# Changing a minibinder against a GyrI-like protein

The target is a GyrI-like domain-containing protein from Tateyamaria.

Target sequence: MAEVVTLDALVLGGVRRRFPVVERLALIPSAFDALSVLQRRAGILVSGPETALYQIMGDDIEVTVGVPMDEMLPGFERFEIARARALWHRHRGPLAGLPQVYQMLHAEADAQGLTPTGIAREAYRIIAENDAHNVCDVYLDVE

Starting binder sequence: MKLSDEEVEALVEELRAMLEEYAARLRRRSRRGGGREDRVQAALFEAFVSYVRFRLELYRRPD

Folding the sequences together gives this model.
């Protein structure tokens, strides 16, 4: 089930894009194509898990995708992520199951009287050929 | 923001179609030698689509 954990400060090297949830959805594929160029270069040189961070900004979602990175490789933008508290759940299985994980994390935050900050994080521990074997750590940041 | 059932359904369908097209493209590339990098790209995309789908349900009007 979900546990409250402390997440240490983290530096991601990657790319950031901001999307209006109800507009310009068609831009999502091109943003991820652009990220793939950086991710392919990083995959040879960096061993940290691919990480996505979602930030709610009114009616927009800001997406940061990257890998933990001390010194930025060429083309990688630096994102400093502060130490935080979060509800954590390890998801095993297809990533199409993530909506239920977020539903459960929000319900758990309510049950514990915790206030979500608007930040959610995903660390892809295993990306398997058979998606039933994926492992994704999901974090809902709380105050 | 509040969205009607019709608005949510239309956006969810747009996301579903987008995911199918993106994933199919990457699976074809993977079979031609793309490998892990294509799986990672597809996973990141599917995870984001799943997150947006979750967010759209929060915006849905209760009726």

All structures and binding effects here are computed rather than measured, and may be mistaken.

## 1. Positions 38, 45 and 59

The template, meaning the best binder so far, is initially the starting design. Its Asp38 pairs with target Arg40, Phe45 lies against target Ile28, Pro29 and Phe32, and Tyr59 meets target Val21. What is the expected binding outcome of p.Asp38Glu, p.Phe45Trp and p.Tyr59Leu together?

Probably much diminished binding. Glu38 loses the salt bridge and Leu59 only grazes the target. Trp45 keeps its partners, but its bulk may shift neighbors: binder Phe48 loses a hydrogen bond to target Tyr54.

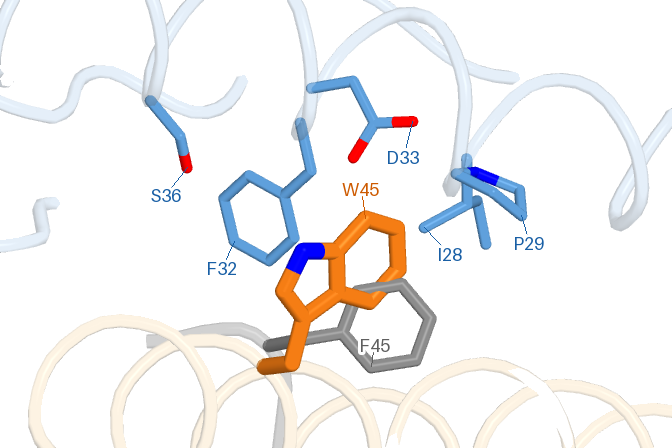
Change p.Phe45Trp beside target Ile28, Pro29 and Phe32, with the old side chain gray, the new orange and target residues blue. Only one of the repeated predictions is pictured each time, with dashes for its possible hydrogen bonds; the discussion ignores those that don't recur across predictions.

## 2. Positions 1, 43 and 56

Binder Met1 touches target Val22 and Asp59, Ala43 touches target Ile127, and Leu56 touches target Val21. True or false: p.Met1Lys, p.Ala43Ser and p.Leu56Glu would cost binding.

True, predicted binding falls sharply, and the candidate cannot be placed reliably. Putting polar or charged groups against nonpolar side chains plausibly costs water contacts without replacing them.

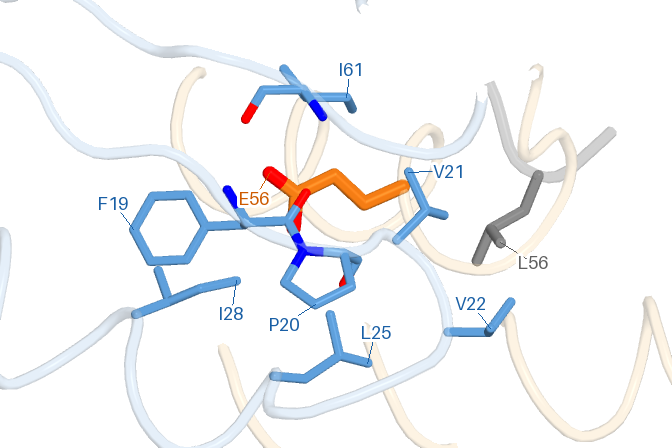
Change p.Leu56Glu, overlaid on the template's pose, near target Val21 and Val22.

## 3. Positions 14, 46 and 50

Binder Glu14 rests on target Leu25, and Glu46 on target Leu95. Binder Ser50 hydrogen-bonds to that Leu95's backbone and touches target Pro99. Do p.Glu14Ile, p.Glu46Ala and p.Ser50Leu help or harm?

They harm predicted binding badly, leaving no dependable complex. Alanine has less reach and leucine's side chain cannot hydrogen-bond, so the hold around target Leu95 may weaken.

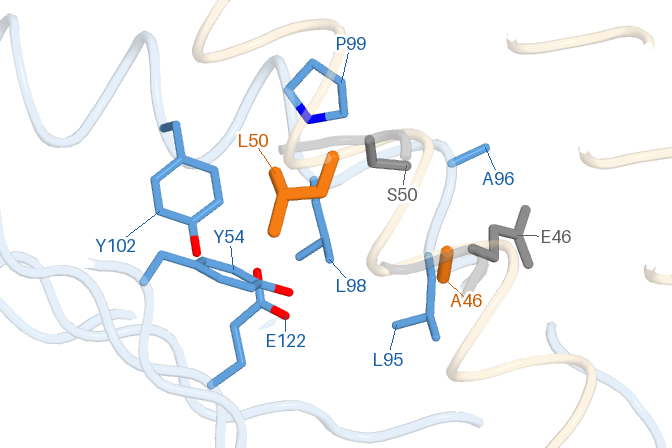
Changes p.Ser50Leu and p.Glu46Ala, overlaid on the template's pose, near target Leu95 and Pro99.

## 4. Positions 44, 47 and 54

On the second helix, binder Leu44 sits against target Phe32, Val65 and Tyr124, which binder Ala47 also touches. Binder Phe54 covers target Pro99, Tyr102, Gln103 and His106. Which way, if any, would p.Leu44Phe, p.Ala47Lys and p.Phe54Thr move binding?

Steeply downward, by prediction, with no clear binding arrangement. Phe44 and Lys47 may crowd target Tyr124, while threonine cannot replace a broad aromatic face.

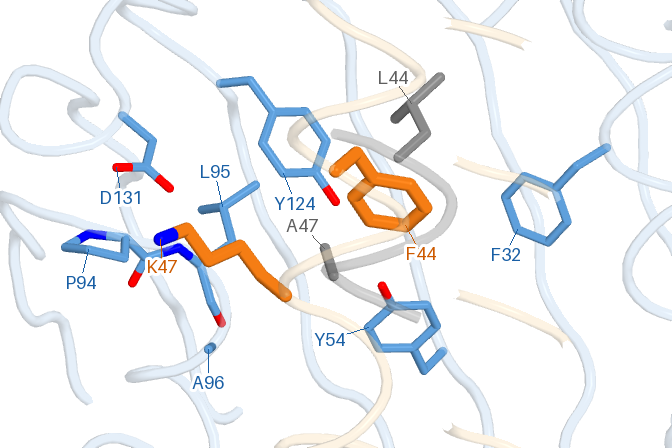
Changes p.Leu44Phe and p.Ala47Lys, overlaid on the template's pose, near target Phe32 and Tyr124.

## 5. Positions 25, 37 and 48

Binder Arg25 pairs with target Asp33, and Glu37 leans on target Arg40. Binder Phe48 nestles among target Phe19, Ile28, Phe32, Tyr54 and Val63. Are p.Arg25Leu, p.Glu37Pro and p.Phe48Arg tolerated without loss of affinity?

No, predicted affinity drops heavily, and the docking is uncertain. A charge in this hydrophobic pocket is a likely culprit, though removing the salt bridge or adding a helical proline could contribute.

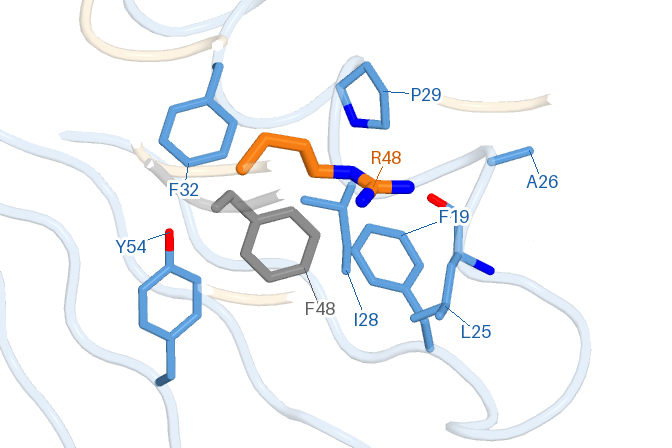
Change p.Phe48Arg among target Phe19, Ile28, Phe32 and Tyr54.

## 6. Positions 40, 44 and 48

Binder Val40 touches target Glu50 and Ile127, while binder Leu44 and Phe48 share target Phe32. What should be expected from p.Val40Lys, p.Leu44Val and p.Phe48Trp?

Probably far weaker binding; no trustworthy pose emerges. Valine may underfill its space and tryptophan overfill its own, suggesting that shape matters alongside hydrophobicity.

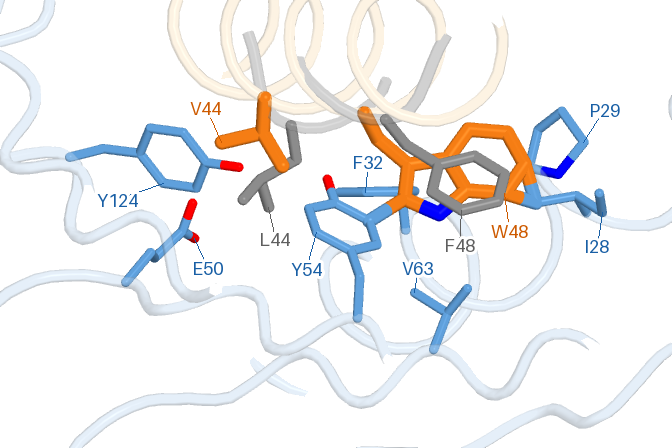
Changes p.Phe48Trp and p.Leu44Val near target Phe32, Tyr54 and Tyr124.

## 7. Positions 44 and 51

Binder Leu44 adjoins target Phe32, Val65 and Tyr124, and Tyr51 lies among target Tyr54, Ile56, Ile61 and Tyr102. True or false: p.Leu44Phe with p.Tyr51Leu would sacrifice binding.

True, the predicted loss is large, and the binder's placement is unresolved. A ring may be too bulky at 44 yet useful at 51.

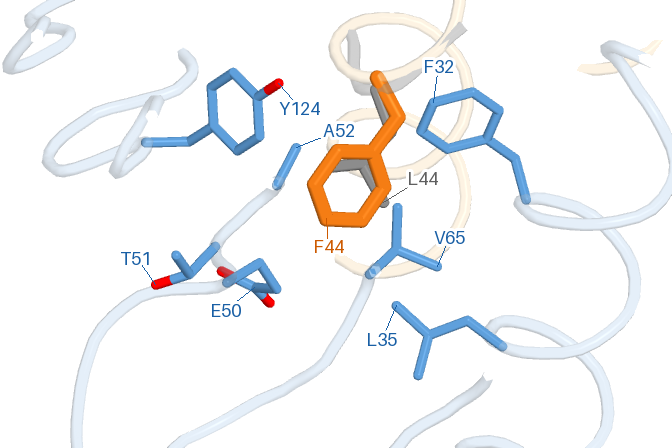
Change p.Leu44Phe near target Phe32, Val65 and Tyr124.

## 8. Positions 25 and 46

Binder Arg25 forms a salt bridge with target Asp33, and Glu46 contacts target Leu95. Do p.Arg25Ser and p.Glu46Gly help or harm?

They do serious harm in the prediction, which finds no convincing complex. Serine cannot supply the charge, and glycine both removes a side chain and tends to loosen helices.

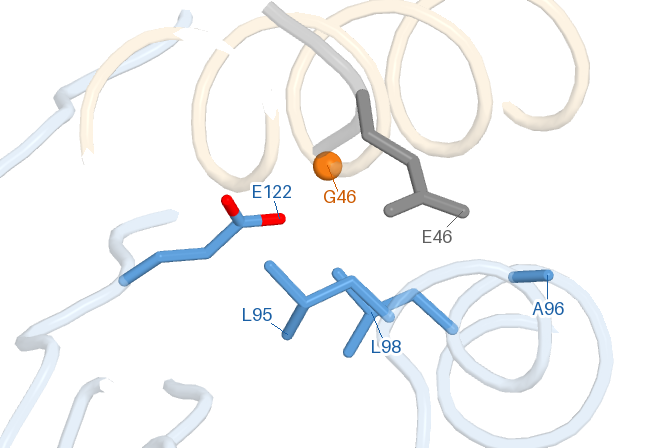
Change p.Glu46Gly, overlaid on the template's pose, near target Leu95.

## 9. Positions 50 and 51

Binder Ser50 bonds to target Leu95's backbone, and Tyr51 occupies the pocket between target Tyr54, Ile56, Ile61 and Tyr102. In what direction would p.Ser50Gln and p.Tyr51Phe move binding?

Upward, by prediction, and this candidate becomes the template. Gln50 gives up the hydrogen bond but lies against target Ala96 and Pro99. Phe51 keeps the ring's partners and adds target Ala120. Longer reach and a ring without a hydroxyl may both improve packing; their contributions cannot be separated.

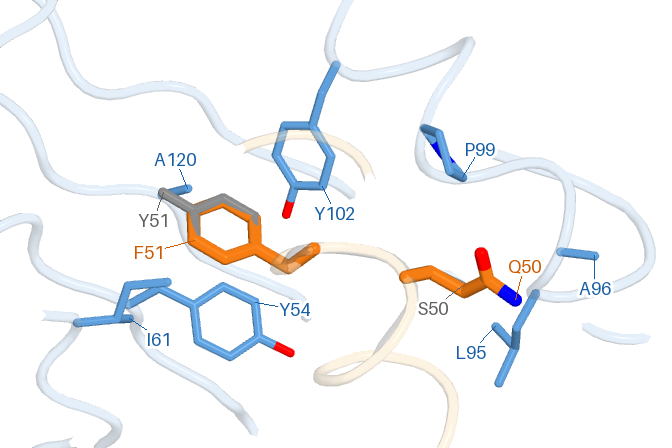
Changes p.Tyr51Phe and p.Ser50Gln near target Ala96, Pro99, Tyr102 and Ala120.

## 10. Positions 15, 51 and 53

Binder Leu15 touches target Leu25, Phe51 fills its pocket, and Arg53 skims target Ala96 and Pro99. Are p.Leu15Phe, p.Phe51Leu and p.Arg53Met tolerated without loss of affinity?

No, predicted affinity declines. Phe15 additionally reaches target Ile28, but Met53 makes no lasting contact and Leu51 loses target Ile56 and Ala120. As in candidate 7, leucine may leave this pocket underfilled.

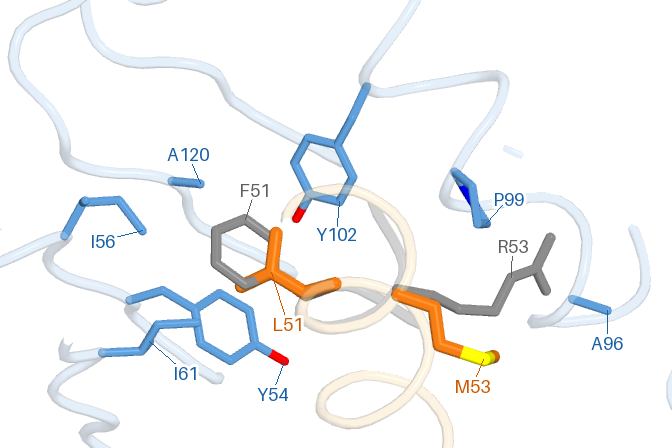
Changes p.Phe51Leu and p.Arg53Met near target Ile56, Pro99 and Ala120.

## 11. Positions 43 and 59

Binder Ala43 sits against target Ile127, and Tyr59 against target Val21. What is the expected outcome of p.Ala43Glu and p.Tyr59Phe?

Probably a major loss of binding, with no reliable pose. Glutamate's size and charge may suit the isoleucine poorly, although an effect of the missing tyrosine hydroxyl cannot be excluded.

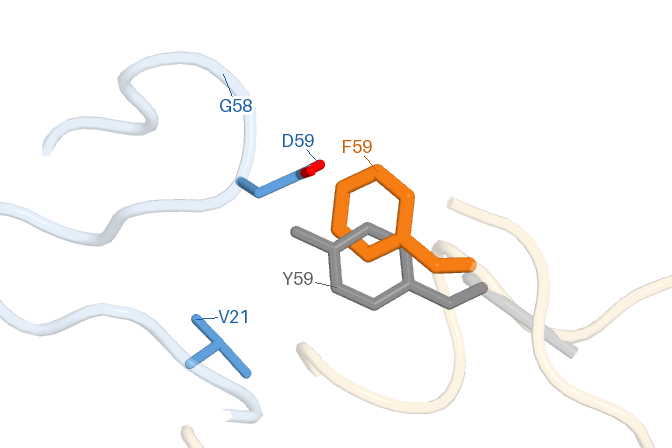
Change p.Tyr59Phe, overlaid on the template's pose, near target Val21 and Asp59.

## 12. Positions 40 and 50

Binder Val40 contacts target Gln39, Glu50 and Ile127, and binder Gln50 contacts target Ala96 and Pro99. True or false: p.Val40Arg and p.Gln50Ser would cost binding.

True, predicted binding weakens. Ser50 regains its backbone hydrogen bond but loses target Ala96. Arg40 pairs with target Glu50, while binder Arg36 and Arg39 lose their salt bridges to target Glu50 and Glu129. The added charge may merely compete with its neighbors.

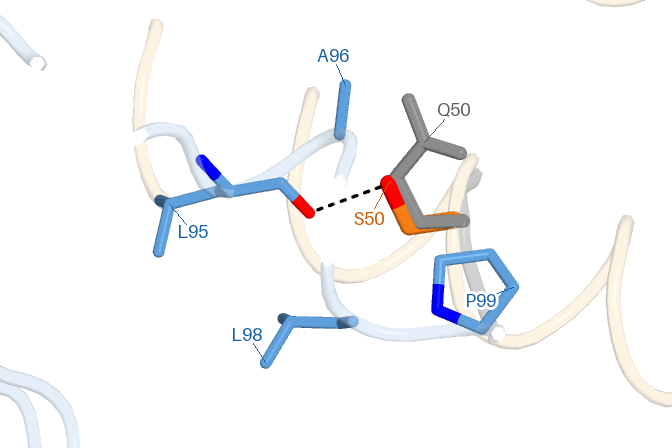
Change p.Gln50Ser near target Leu95, Ala96 and Pro99.

## 13. Positions 3 and 15

Binder Leu3, in the opening loop, touches target Val22; Leu15, in the first helix, touches target Leu25. Do p.Leu3Glu and p.Leu15Tyr help or harm?

They greatly harm predicted binding. Glu3 has no stable partner, Tyr15 shifts to target Ile28, and binder Met1 and Glu14 lose their contacts. This edge of the interface seems to peel away.

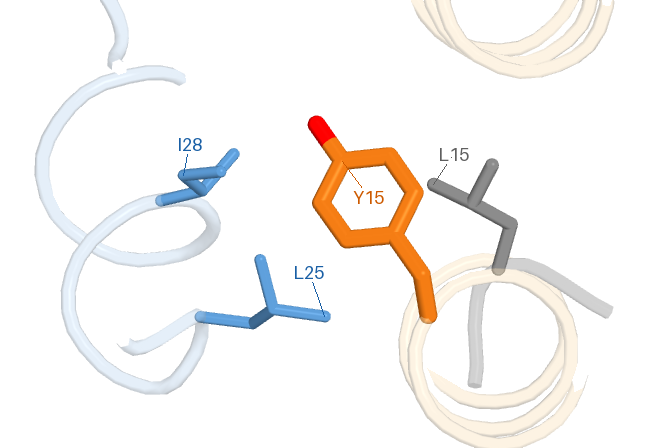
Change p.Leu15Tyr near target Leu25 and Ile28.

## 14. Positions 44 and 50

Binder Leu44 meets target Phe32, Val65 and Tyr124, while Gln50 lies over target Ala96 and Pro99. Which way would p.Leu44Gln and p.Gln50Arg move binding?

Far downward in the prediction, with no settled pose. Both changes increase polarity against largely nonpolar surfaces, which is probably especially costly in the hydrophobic site around position 44.

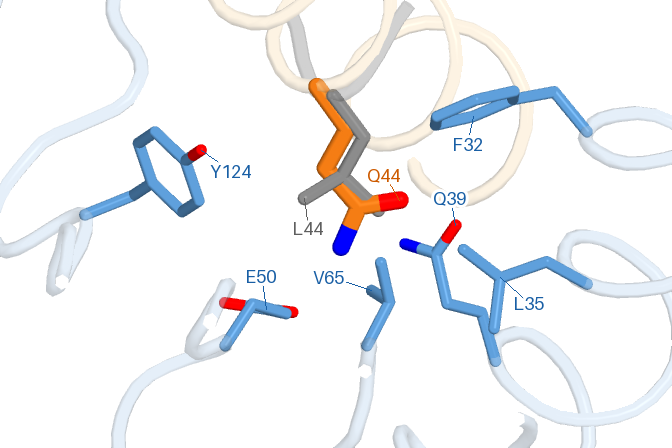
Change p.Leu44Gln, overlaid on the template's pose, near target Phe32, Val65 and Tyr124.

## 15. Positions 25, 45 and 59

Binder Arg25 pairs with target Asp33, Phe45 spans target Ile28, Pro29 and Phe32, and Tyr59 touches target Val21. Are p.Arg25Thr, p.Phe45Leu and p.Tyr59Trp tolerated without loss of affinity?

No, predicted affinity falls greatly. Trp59 still reaches target Val21, but Thr25 loses the salt bridge and Leu45 retains only target Phe32. Alongside candidate 1, this suggests phenylalanine is about the size position 45 needs.

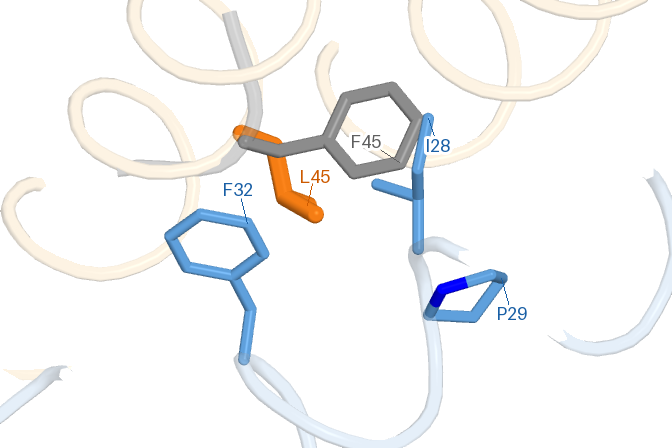
Change p.Phe45Leu beside target Ile28, Pro29 and Phe32.

## 16. Positions 40, 42 and 52

Binder Val40 touches target Gln39, Glu50 and Ile127. Binder Ala42 has no regular target partner, and Val52 brushes target Val21, Leu25 and Ile61. What is the expected outcome of p.Val40His, p.Ala42Leu and p.Val52Leu?

Probably improved binding, and all three changes are kept. His40 hydrogen-bonds to target Glu50 while still packing against target Ile127, a pairing that the long, charged lysine and arginine may not manage. Leu42 stays clear of the target and Leu52 only grazes it. Histidine offers the most visible explanation, but it is never tested alone.

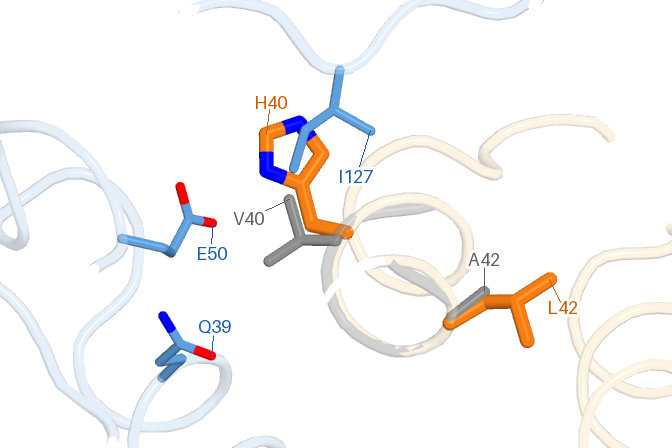
Changes p.Val40His and p.Ala42Leu, with target Gln39, Glu50 and Ile127.

## What this target wants

The best design overall is candidate 16, whose modelled interface is confident. It carries p.Val40His, p.Ala42Leu, p.Ser50Gln, p.Tyr51Phe and p.Val52Leu.

Final binder sequence: MKLSDEEVEALVEELRAMLEEYAARLRRRSRRGGGREDRHQLALFEAFVQFLRFRLELYRRPD

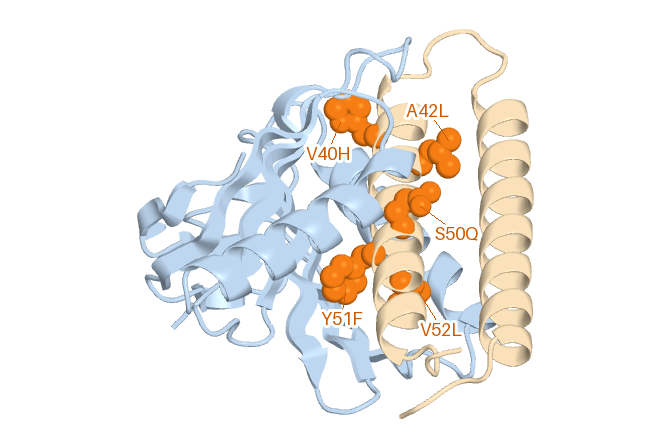
The final complex, with the target pale blue, the binder pale orange and side chains that differ from the start as orange spheres.

Because changes always come in groups, each position's preference is an inference. The predictions favor a closely fitted hydrophobic face on the binder's second helix: Leu44, Phe45 and Phe48 around target Phe32, Phe51 between target Tyr54 and Tyr102, and Phe54 over target Pro99 and His106. Small alanines at binder 43 and 47 suit target Ile127 and Tyr124.

Around that core, they favor binder His40 and Arg25 facing target Glu50 and Asp33, and binder Glu46 and Gln50 along target Leu95. At the edge, binder Leu3, Leu15 and Tyr59 cover target Val22, Leu25 and Val21.

They disfavor polar or charged groups in the hydrophobic core, resizing binder 44, 45 or 48, losing the ring at 51, and placing lysine or arginine at 40.